# Nanobody mutations against a DUF86 domain-containing protein

The target, a DUF86 domain-containing protein from Cyanobacteriota: MPRDLTAYLQDILDASAAIADVMRGVSIEDYRNTRSIRSSVEREFIIIGAALRRIGDLDARLFASISNSRAIVDFRNLLAHDYGAIDDDSVFGIVYSDLIVLQAEVAELLQKLTSAN

The starting nanobody: EVQLVESGGGLVQAGGFLRLSCELRGSTFGLYYQAWFRQAPGKEREFVAGMGYSTKYAEFVKGRFTISRDNAKSTVYLQMSSLKPEDTAIYFCARRNLFIKGFSEEVFDYWGRGTQVTVSS

Here is the predicted structure of the unmutated complex.
């Protein structure tokens, strides 16, 4: 049975919260020097990208309305193909900027979908 | 479909100015790194300038070029000043994912067709 849109939106919220938790109090220097933190963040972005791709399969219009959805799916695909070096400084910056936007948008969408029940 | 459309090339005298534009169609800047490359006759394509959270310039630029962007117009600019005959090349706009690093052409996933810049002495 395929999962529905609300399940994929919830996966994104859960993964975003996991990133926020692991990054709490983490400086850029800590991030650069701590493989376990980087691996955790990268794993959560794989989950977010996979969920976004599935949302795109179910509702292309909704996918297009979510900020940076294509770029995050592309990042997940890059990770899966064992590409060269990840830009750790850029990932750190994204966590403290664009991920916050994604989290807010997805939370709003999820609230709308679940309140319609 | 994502498209990068360059404009603003042309013929200019040495010491002159040009402003190149690269319109991004079918996407937003978002989590992408935008860059300019150039290719002179008989040479490999080389990085000129790039922009993500910060900017980077090739050493040969030496302060003569400035990269900028207008998010509302989805357009990246290369302001070129103090142009030299050595700057004669086809200039390409390119894009890569912001999550990865590198300035070699193989890490860039979308390319424009290029715009010719010719600097006469």
């Amino acid at each position: 049975m395929p999962r529905d849109l609300t399940a994929y939106l919830q996966d994104i919220l859960d993964a975003s919260a996991a990133i926020a938790d692991v990054m709490r109090g983490v400086s850029i220097e800590d991030y650069r020097n701590t493989r376990s933190i980087r691996s955790s963040v990268e794993r959560e972005f794989i989950i977010i990208g996979a969920a976004l791709r599935r949302i795109g399969d179910l509702d292309a219009r909704l996918f297009a309305s979510i900020s940076n959805s294509r770029a995050i799916v592309d990042f997940r695909n890059l990770l899966a193909h064992d590409y060269g070096a990840i830009d750790d400084d850029s990932v750190f910056g994204i966590v403290y900027s664009d991920l916050i936007v994604l989290q807010a948008e997805v939370a709003e969408l999820l609230q709308k979908l679940t309140s319609a029940n | 479909e994502v498209q990068l459309v360059e404009s603003g090339g042309g013929l200019v005298q040495a010491g002159g100015f040009l402003r190149l534009s690269c319109e991004l169609r079918g996407s937003t800047f978002g989590l992408y790194y935008q860059a300019w490359f150039r290719q002179a006759p008989g040479k490999e394509r080389e990085f000129v300038a790039g922009m993500g959270y910060s900017t980077k310039y090739a050493e040969f630029v030496k302060g003569r070029f400035t990269i900028s962007r207008d998010n509302a117009k989805s357009t990246v600019y290369l302001q070129m000043s103090s142009l030299k005959p050595e700057d004669t090349a086809i200039y390409f706009c390119a894009r890569r994912n912001l999550f990865i690093k590198g300035f070699s052409e193989e890490v860039f996933d979308y390319w424009g067709r290029g715009t010719q810049v010719t600097v006469s002495s």

The site comprises target helix residues from Arg70 to Leu78 and from Ser90 to Asp98, together with loop residues Asn68 and Ala85 to Asp87. The nanobody meets it with CDR1 (around position 31), CDR2 (around 53) and CDR3 (around 99). Numbering is sequential along each chain, with no antibody scheme.

All structures and binding changes here are computed predictions, and none is an experimental observation. Each mutant is compared with the parent sequence, meaning the best design up to that point.

## N97L and E105P

In CDR3, Asn97 hydrogen-bonds to the target's Ala71 backbone and touches Phe75 and Leu78, while Glu105 has no lasting contact. What do leucine and proline do here?

Predicted binding is essentially unchanged, so the parent sequence stays. Leu97 lies against target Ala71, Asp74 and Phe75, and Pro105 makes no lasting contact either. Nonpolar packing may offset the lost hydrogen bond.

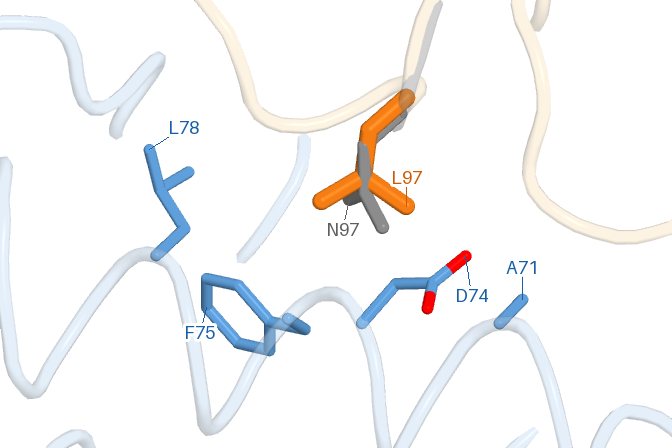
N97L beside target Ala71, Asp74, Phe75 and Leu78, with the old side chain gray, the new one orange and target residues blue. The close-ups each come from a single predicted structure, whose polar contacts are dashed; some don't hold up in repeat predictions, and the text doesn't count them.

## L31N and K101F

Leu31 rests on target Asn68, Ile94 and Asp98. Lys101 touches target Ala85 and Asp87 and forms a backbone hydrogen bond with Ala85. How do asparagine and phenylalanine compare?

The calculation strongly disfavors them and yields no reliable complex. Asparagine may cover the target's nonpolar Ile94 poorly, though either mutation could be responsible.

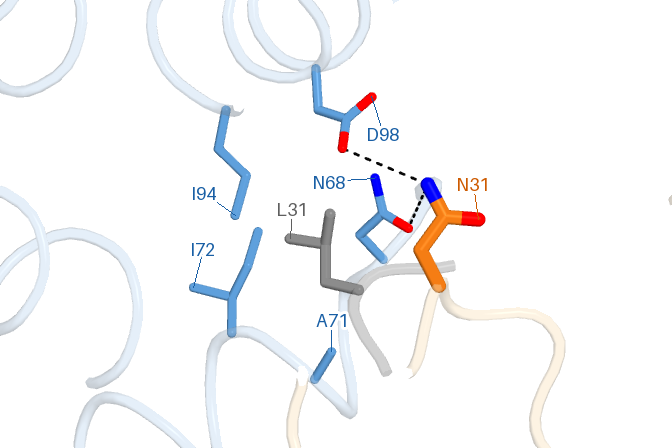
L31N near target Asn68, Ile94 and Asp98.

## Y32K, N97T and F99Y

Tyr32 and Asn97 both hydrogen-bond to the target's Ala71 backbone. Phe99 sits among target Phe45, Phe75, Val91 and Ile94, with a backbone bond to Asp87. What if all three change?

Predicted binding is far weaker, and the nanobody cannot be placed with confidence. One possible cost is a tyrosine hydroxyl buried in a hydrophobic pocket.

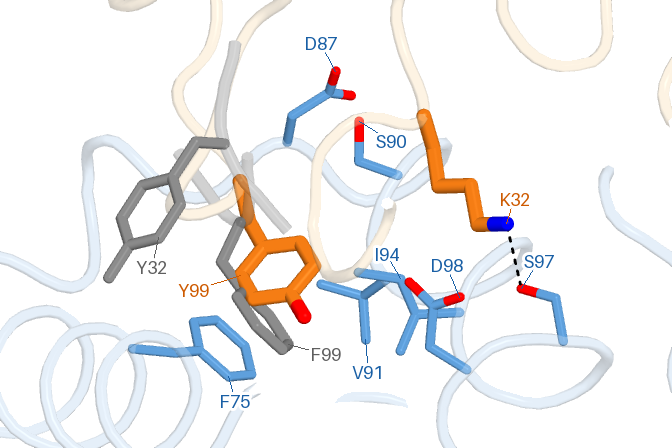
F99Y and Y32K with target Phe75, Val91, Ile94 and Asp98.

## L31E and F99H

Leu31 and Phe99 both cover target Ile94. Can glutamate and histidine take their places?

The pair is predicted to be very harmful, leaving no dependable pose. Both add polarity at a greasy surface, and Glu31 might also repel target Asp98.

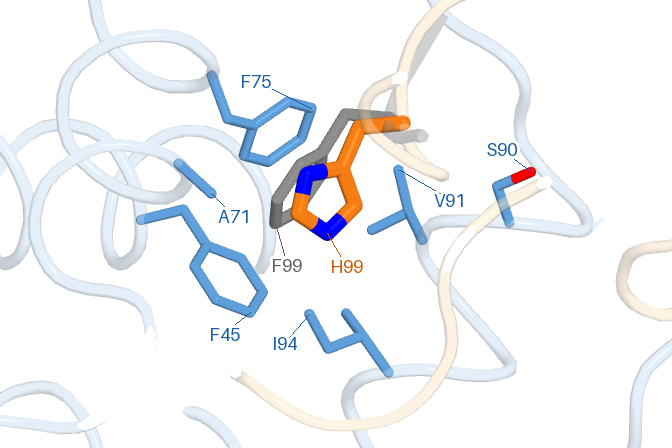
F99H among target Phe45, Phe75, Val91 and Ile94.

## G30S and L31I

Gly30 only grazes target Asn68, while Leu31 spans Asn68, Ile94 and Asp98. What follows from adding a serine and swapping leucine for its isomer?

The mutations are predicted to be harmless but no improvement, and are not kept. Ser30 hydrogen-bonds to the target's Ala71 backbone, and the backbones of Phe29 and Ile31 bond to target Asn68. These gains may balance the loss of Leu31's packing and Asn97's hydrogen bond.

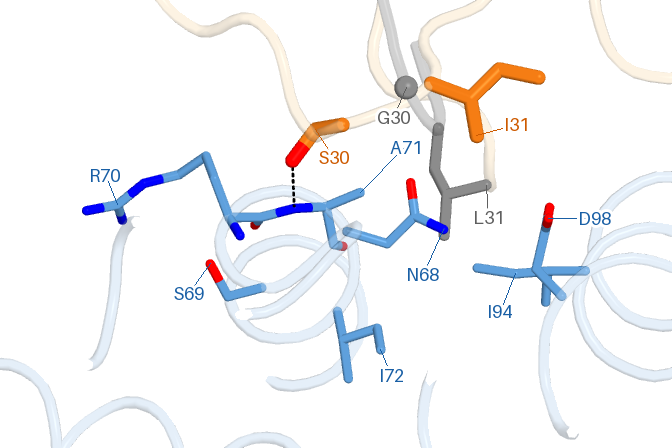
L31I and G30S beside target Asn68, Ala71 and Ile94.

## Y32R and L98M

Tyr32 leans on target Ala71. Leu98 touches target Ser90 and Ile94, and its backbone bonds to Ser90. How do arginine and methionine fare?

Predicted binding is reduced. Arg32 forms a salt bridge with target Asp74 but loses the hydrogen bond to Ala71, and Met98 keeps only its backbone bond. An exposed salt bridge may be too little to repay those losses.

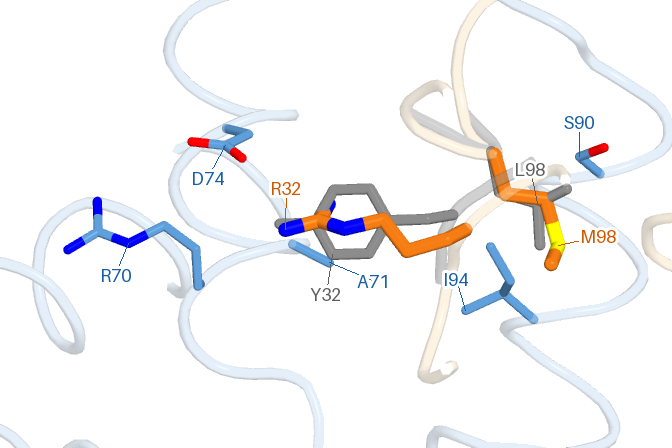
L98M and Y32R with target Ala71, Asp74, Ser90 and Ile94.

## N97Y and I100Y

Asn97 and Ile100 both touch target Leu78. What happens with two tyrosines there?

The calculation disfavors this mutant. Tyr97 hydrogen-bonds to target Asp74 and Tyr100 still meets Leu78, but Tyr32, Leu98 and Phe99 each lose a packing partner. The large rings may displace their neighbors.

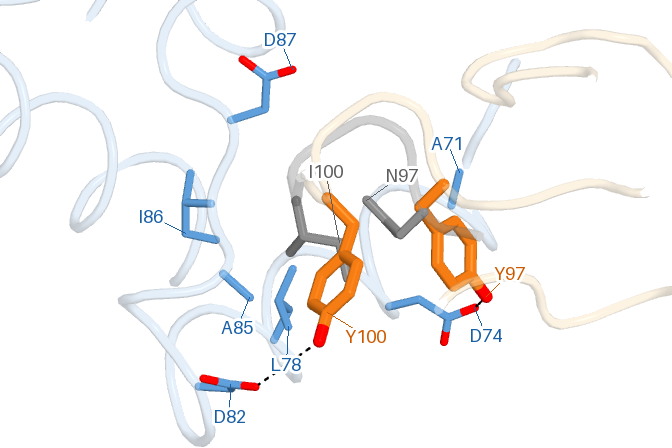
N97Y and I100Y near target Ala71, Asp74 and Leu78.

## L31P, N97I and K101R

Leu31 reaches target Asn68, Ile94 and Asp98, Asn97 bonds to target Ala71, and Lys101 lines the target's loop. What do proline, isoleucine and arginine bring?

Predicted binding is weaker. Arg101 gains a salt bridge with target Asp88, and Pro31 touches Ala71 and Ile94. However, Ile97 has no lasting contact and Leu98 loses its hold on target Ser90, which may outweigh the gains.

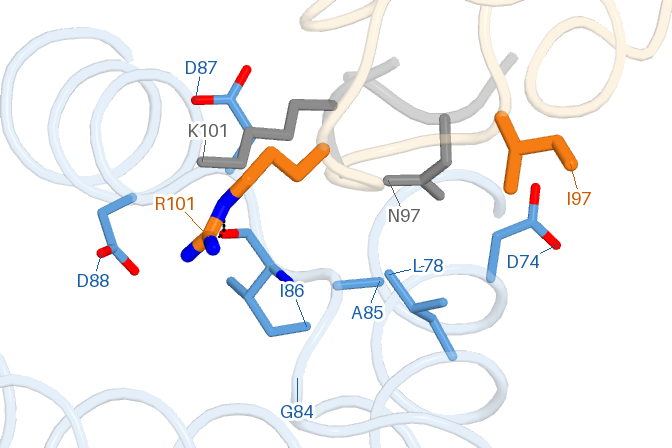
K101R and N97I with target Asp74, Leu78, Ala85, Asp87 and Asp88.

## F29L, N97L and L98I

Phe29 has no stable target contact, Asn97 meets target Ala71, Phe75 and Leu78, and Leu98 meets target Ser90 and Ile94. What is the effect of three aliphatic replacements?

Predicted binding is improved, and this mutant becomes the parent sequence. Leu97 covers target Ala71, Asp74 and Phe75, Ile98 holds Ser90 but leaves Ile94, and Leu29 stays out of contact. Since N97L was neutral alongside E105P, the other mutations may contribute, but the contacts do not show how.

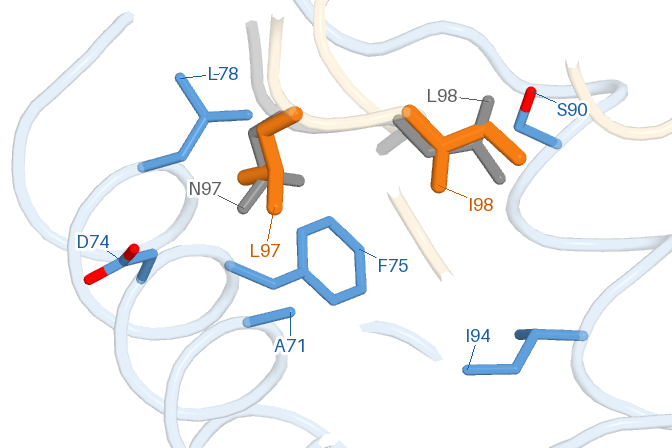
N97L and L98I with target Ala71, Asp74, Phe75 and Ser90.

## R96K and K101L

Arg96 makes no persistent target contact, and Lys101 lies on target Ala85 and Asp87. What comes of lysine at 96 and leucine at 101?

The calculation favors this mutant, so both mutations join the parent sequence. Leu101 preserves the loop contacts and backbone bond, Lys96 stays out of contact, and Leu97 now reaches target Leu78. CDR3 may sit more snugly, though neither mutation can be credited alone.

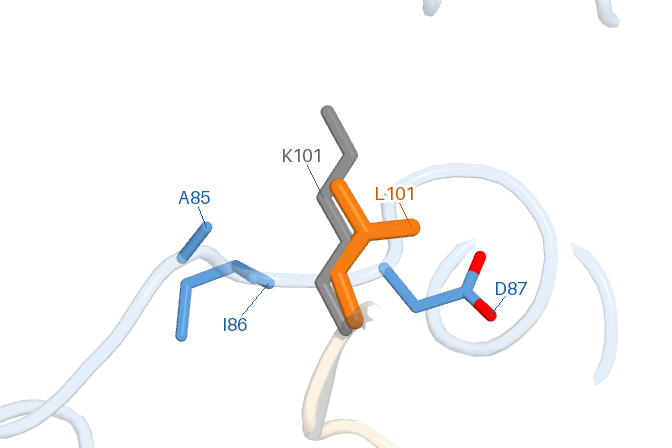
K101L against target Ala85, Ile86 and Asp87.

## G30Y, L31T and Y53I

Gly30 brushes target Asn68 and Ala71, and Leu31 covers both, along with Ile94 and Asp98. Tyr53 touches target Ser90 and hydrogen-bonds to Asp98. How does changing CDR1 and CDR2 together turn out?

Predicted binding is greatly reduced, with no trustworthy pose. Isoleucine cannot supply Tyr53's hydrogen bond, and threonine offers less nonpolar surface than leucine, so several losses may add up.

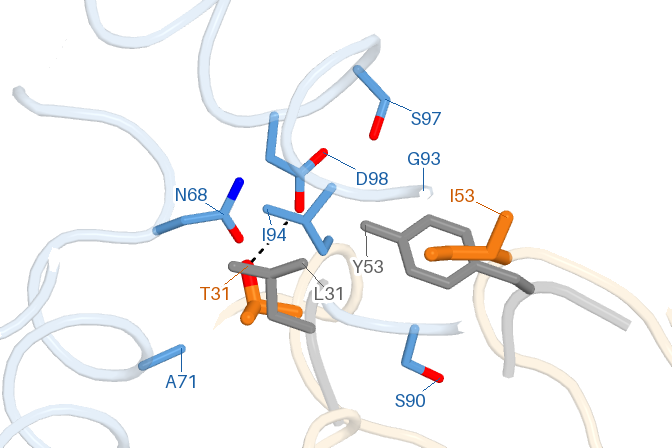
L31T and Y53I near target Asn68, Ala71, Ser90, Ile94 and Asp98.

## Y32R and I98K

Tyr32 now hydrogen-bonds to both Ala71 and Asp74 of the target, and Ile98 rests on target Ser90. Do two positive charges suit a site with several aspartates?

They are predicted to be very harmful, and no convincing complex emerges. Both mutants containing Arg32 are disfavored, suggesting that charge does not replace the tyrosine, although each also alters position 98.

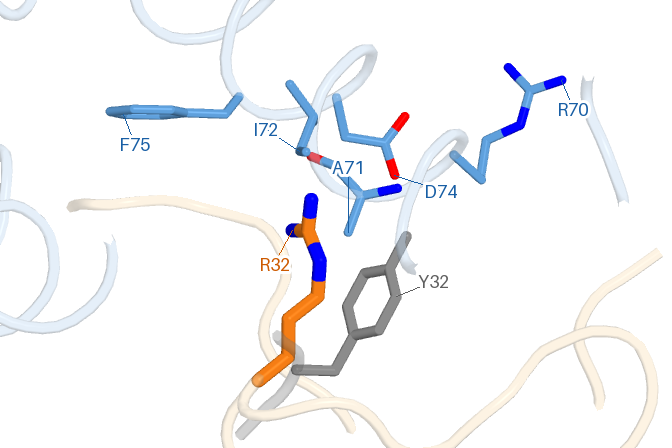
Y32R laid onto the parent sequence's pose, near target Arg70, Ala71 and Asp74.

## L97H and I98H

Leu97 covers target Ala71, Asp74, Phe75 and Leu78, beside Ile98 on target Ser90. What do two histidines do?

Predicted binding is much weaker. His97 hydrogen-bonds to the target's Ala71 backbone and His98 to Ser90, but neither His98 nor Tyr53 packs against Ser90. The new bonds may not repay the cost of stripping water from two polar rings.

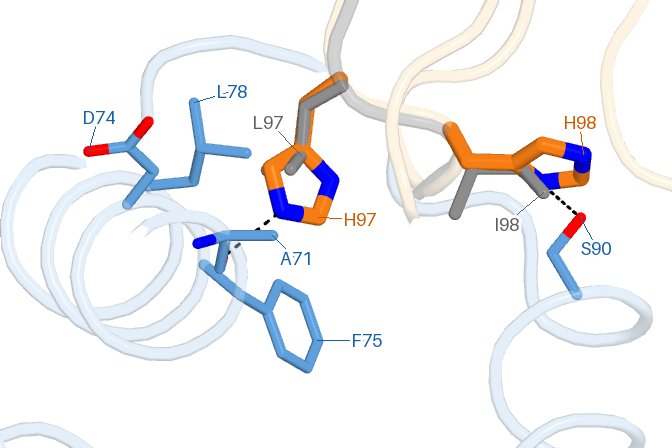
L97H and I98H with target Ala71, Phe75, Leu78 and Ser90.

## L31W and F99L

Leu31 borders target Ile94, and Phe99 nestles among target Phe75, Ser90, Val91 and Ile94. What if the first grows and the second shrinks?

The exchange is predicted to be harmful. Trp31 adds contact with target Ile72 and a hydrogen bond to Asp98, and Leu99 keeps the same partners, while Leu97 loses target Leu78. The contacts alone explain little, but leucine may fill the pocket less fully.

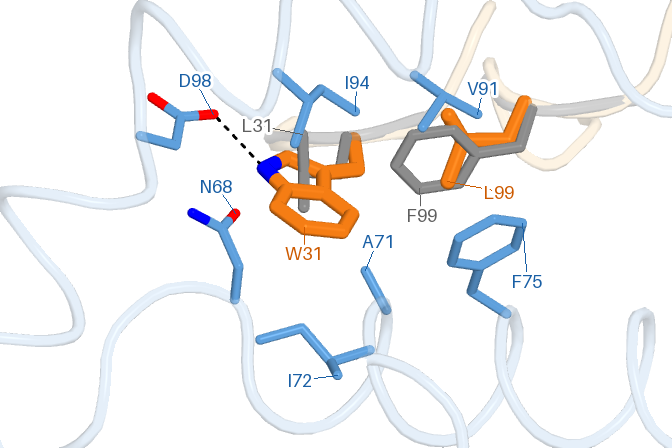
F99L and L31W with target Ile72, Phe75, Val91, Ile94 and Asp98.

## F99W and L101I

Phe99 and Leu101 form backbone bonds with target Asp87 and Ala85, respectively. How do a larger ring and an isoleucine fit?

The calculation strongly disfavors them and settles on no reliable arrangement. Tryptophan may overfill the pocket, or isoleucine's branch near the backbone may disturb the pairing of the loops.

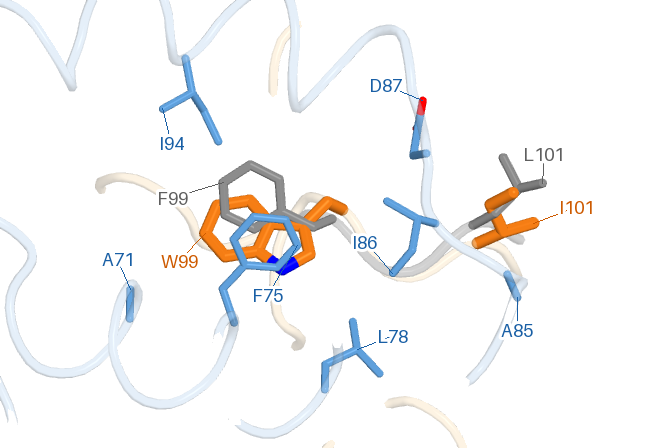
F99W and L101I near target Phe75, Ala85, Asp87 and Ile94.

## G30F and L97I

Gly30 only skims target Asn68 and Ala71, whereas Leu97 extends to target Phe75 and Leu78. What do phenylalanine and isoleucine change?

Predicted binding is sharply reduced. Phe30 meets target Asn68 and Asp98, while Leu31 and Tyr53 lose Asp98, as if crowded out. Ile97 misses target Phe75 and Leu78, as it did before, suggesting that branch position matters.

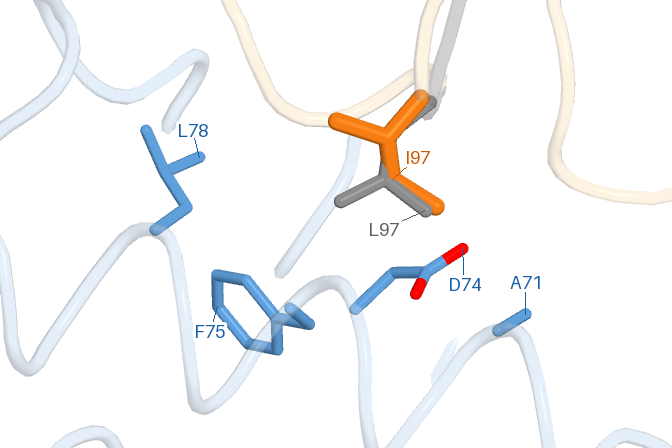
L97I beside target Ala71, Asp74, Phe75 and Leu78.

## L31A, Y53W and L101F

Leu31 and Tyr53 both contact target Asp98, and Leu101 lies along the target's loop. What results from one smaller and two larger side chains?

Predicted binding is far weaker. Ala31 retains only target Asn68, and Trp53 moves to target Gly93 and Ser97 without the Asp98 bond. Phe101 keeps the loop contacts, so the losses at 31 and 53 are the more visible suspects.

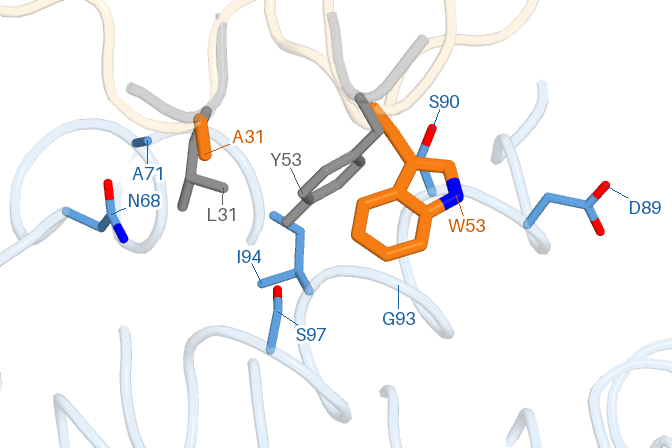
Y53W and L31A with target Asn68, Gly93, Ile94 and Ser97.

## Y53L and F99Y

Tyr53 offers its hydroxyl to target Asp98, while Phe99 occupies the pocket by target Phe75 and Val91. What if position 53 loses a hydroxyl and position 99 gains one?

The mutant is strongly disfavored by the calculation. Leu53 touches target Ser90 and Gly93 but cannot bond to Asp98. Tyr99 stays in the pocket with no target partner for its hydroxyl. Both probably cost something.

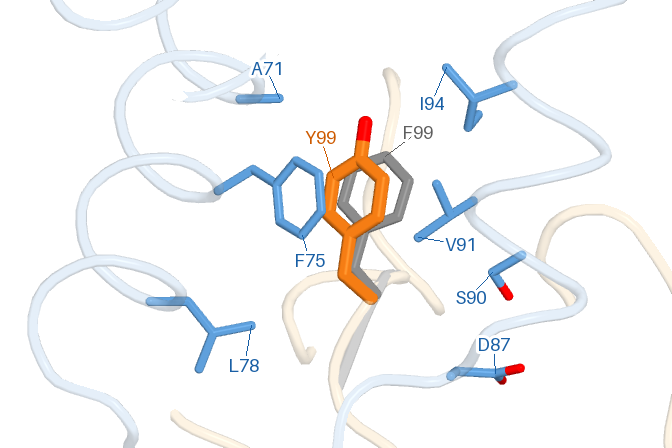
F99Y among target Phe75, Asp87, Val91 and Ile94.

## Y32N, I98Y and L101I

Tyr32 bonds to target Ala71 and Asp74, Ile98 to target Ser90, and Leu101 to target Ala85. Can asparagine, tyrosine and isoleucine stand in?

They are predicted to be very harmful, and the pose is uncertain. Asparagine may be too short to make Tyr32's bonds, and tyrosine too bulky beside Ser90, but their effects cannot be separated from that of L101I.

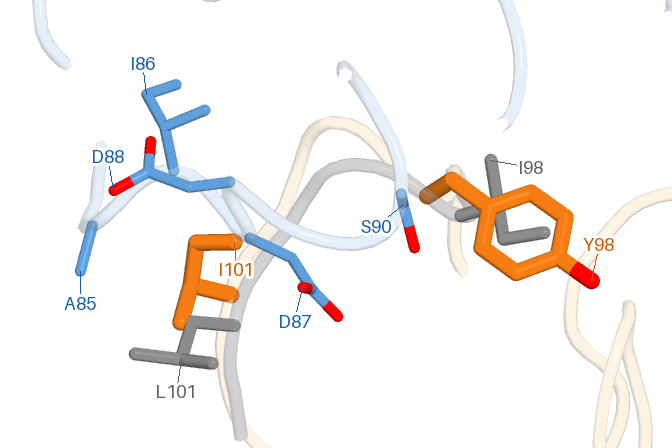
I98Y and L101I laid onto the parent sequence's pose, near target Ala85, Asp87 and Ser90.

## What the target asks of a binder

The best design carries F29L, R96K, N97L, L98I and K101L. Its predicted binding is much stronger than the starting nanobody's, with moderate confidence in the modelled interface.

Its sequence: EVQLVESGGGLVQAGGFLRLSCELRGSTLGLYYQAWFRQAPGKEREFVAGMGYSTKYAEFVKGRFTISRDNAKSTVYLQMSSLKPEDTAIYFCARKLIFILGFSEEVFDYWGRGTQVTVSS

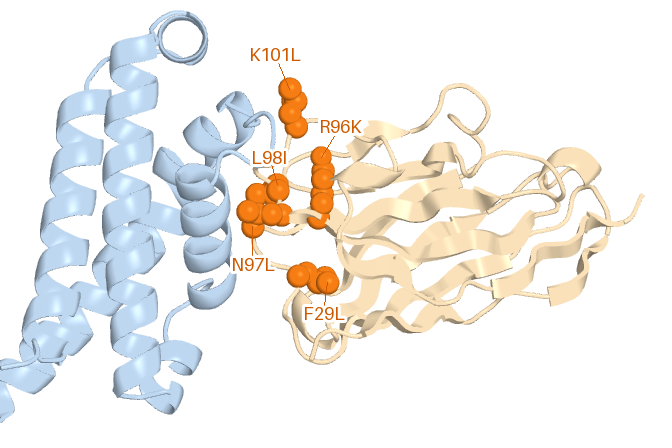
The final complex, with the target pale blue, the nanobody pale orange and side chains that differ from the start as orange spheres.

Every mutant combines mutations, so preferences at single positions are inferences. The predictions favor a largely nonpolar CDR3, with Phe99 in the pocket formed by target Phe75, Val91 and Ile94, and Leu97 and Ile100 covering target Leu78. Ile98 and Leu101 supply aliphatic packing, while the backbone at 98, 99 and 101 bonds to target Ser90, Asp87 and Ala85.

Around this core, the predictions favor a small residue at 30, a medium-sized hydrophobic one at 31, and tyrosines at 32 and 53 that hydrogen-bond to target Asp74 and Asp98. They disfavor mutants that replace either tyrosine or Phe99, put polar residues at 31, add rings at 30, 97 or 98, or use isoleucine at 97 or 101. Despite the site's aspartates, no mutant that gains a salt bridge is favored, so close nonpolar fit and preserved hydrogen bonds appear to matter more than added charge.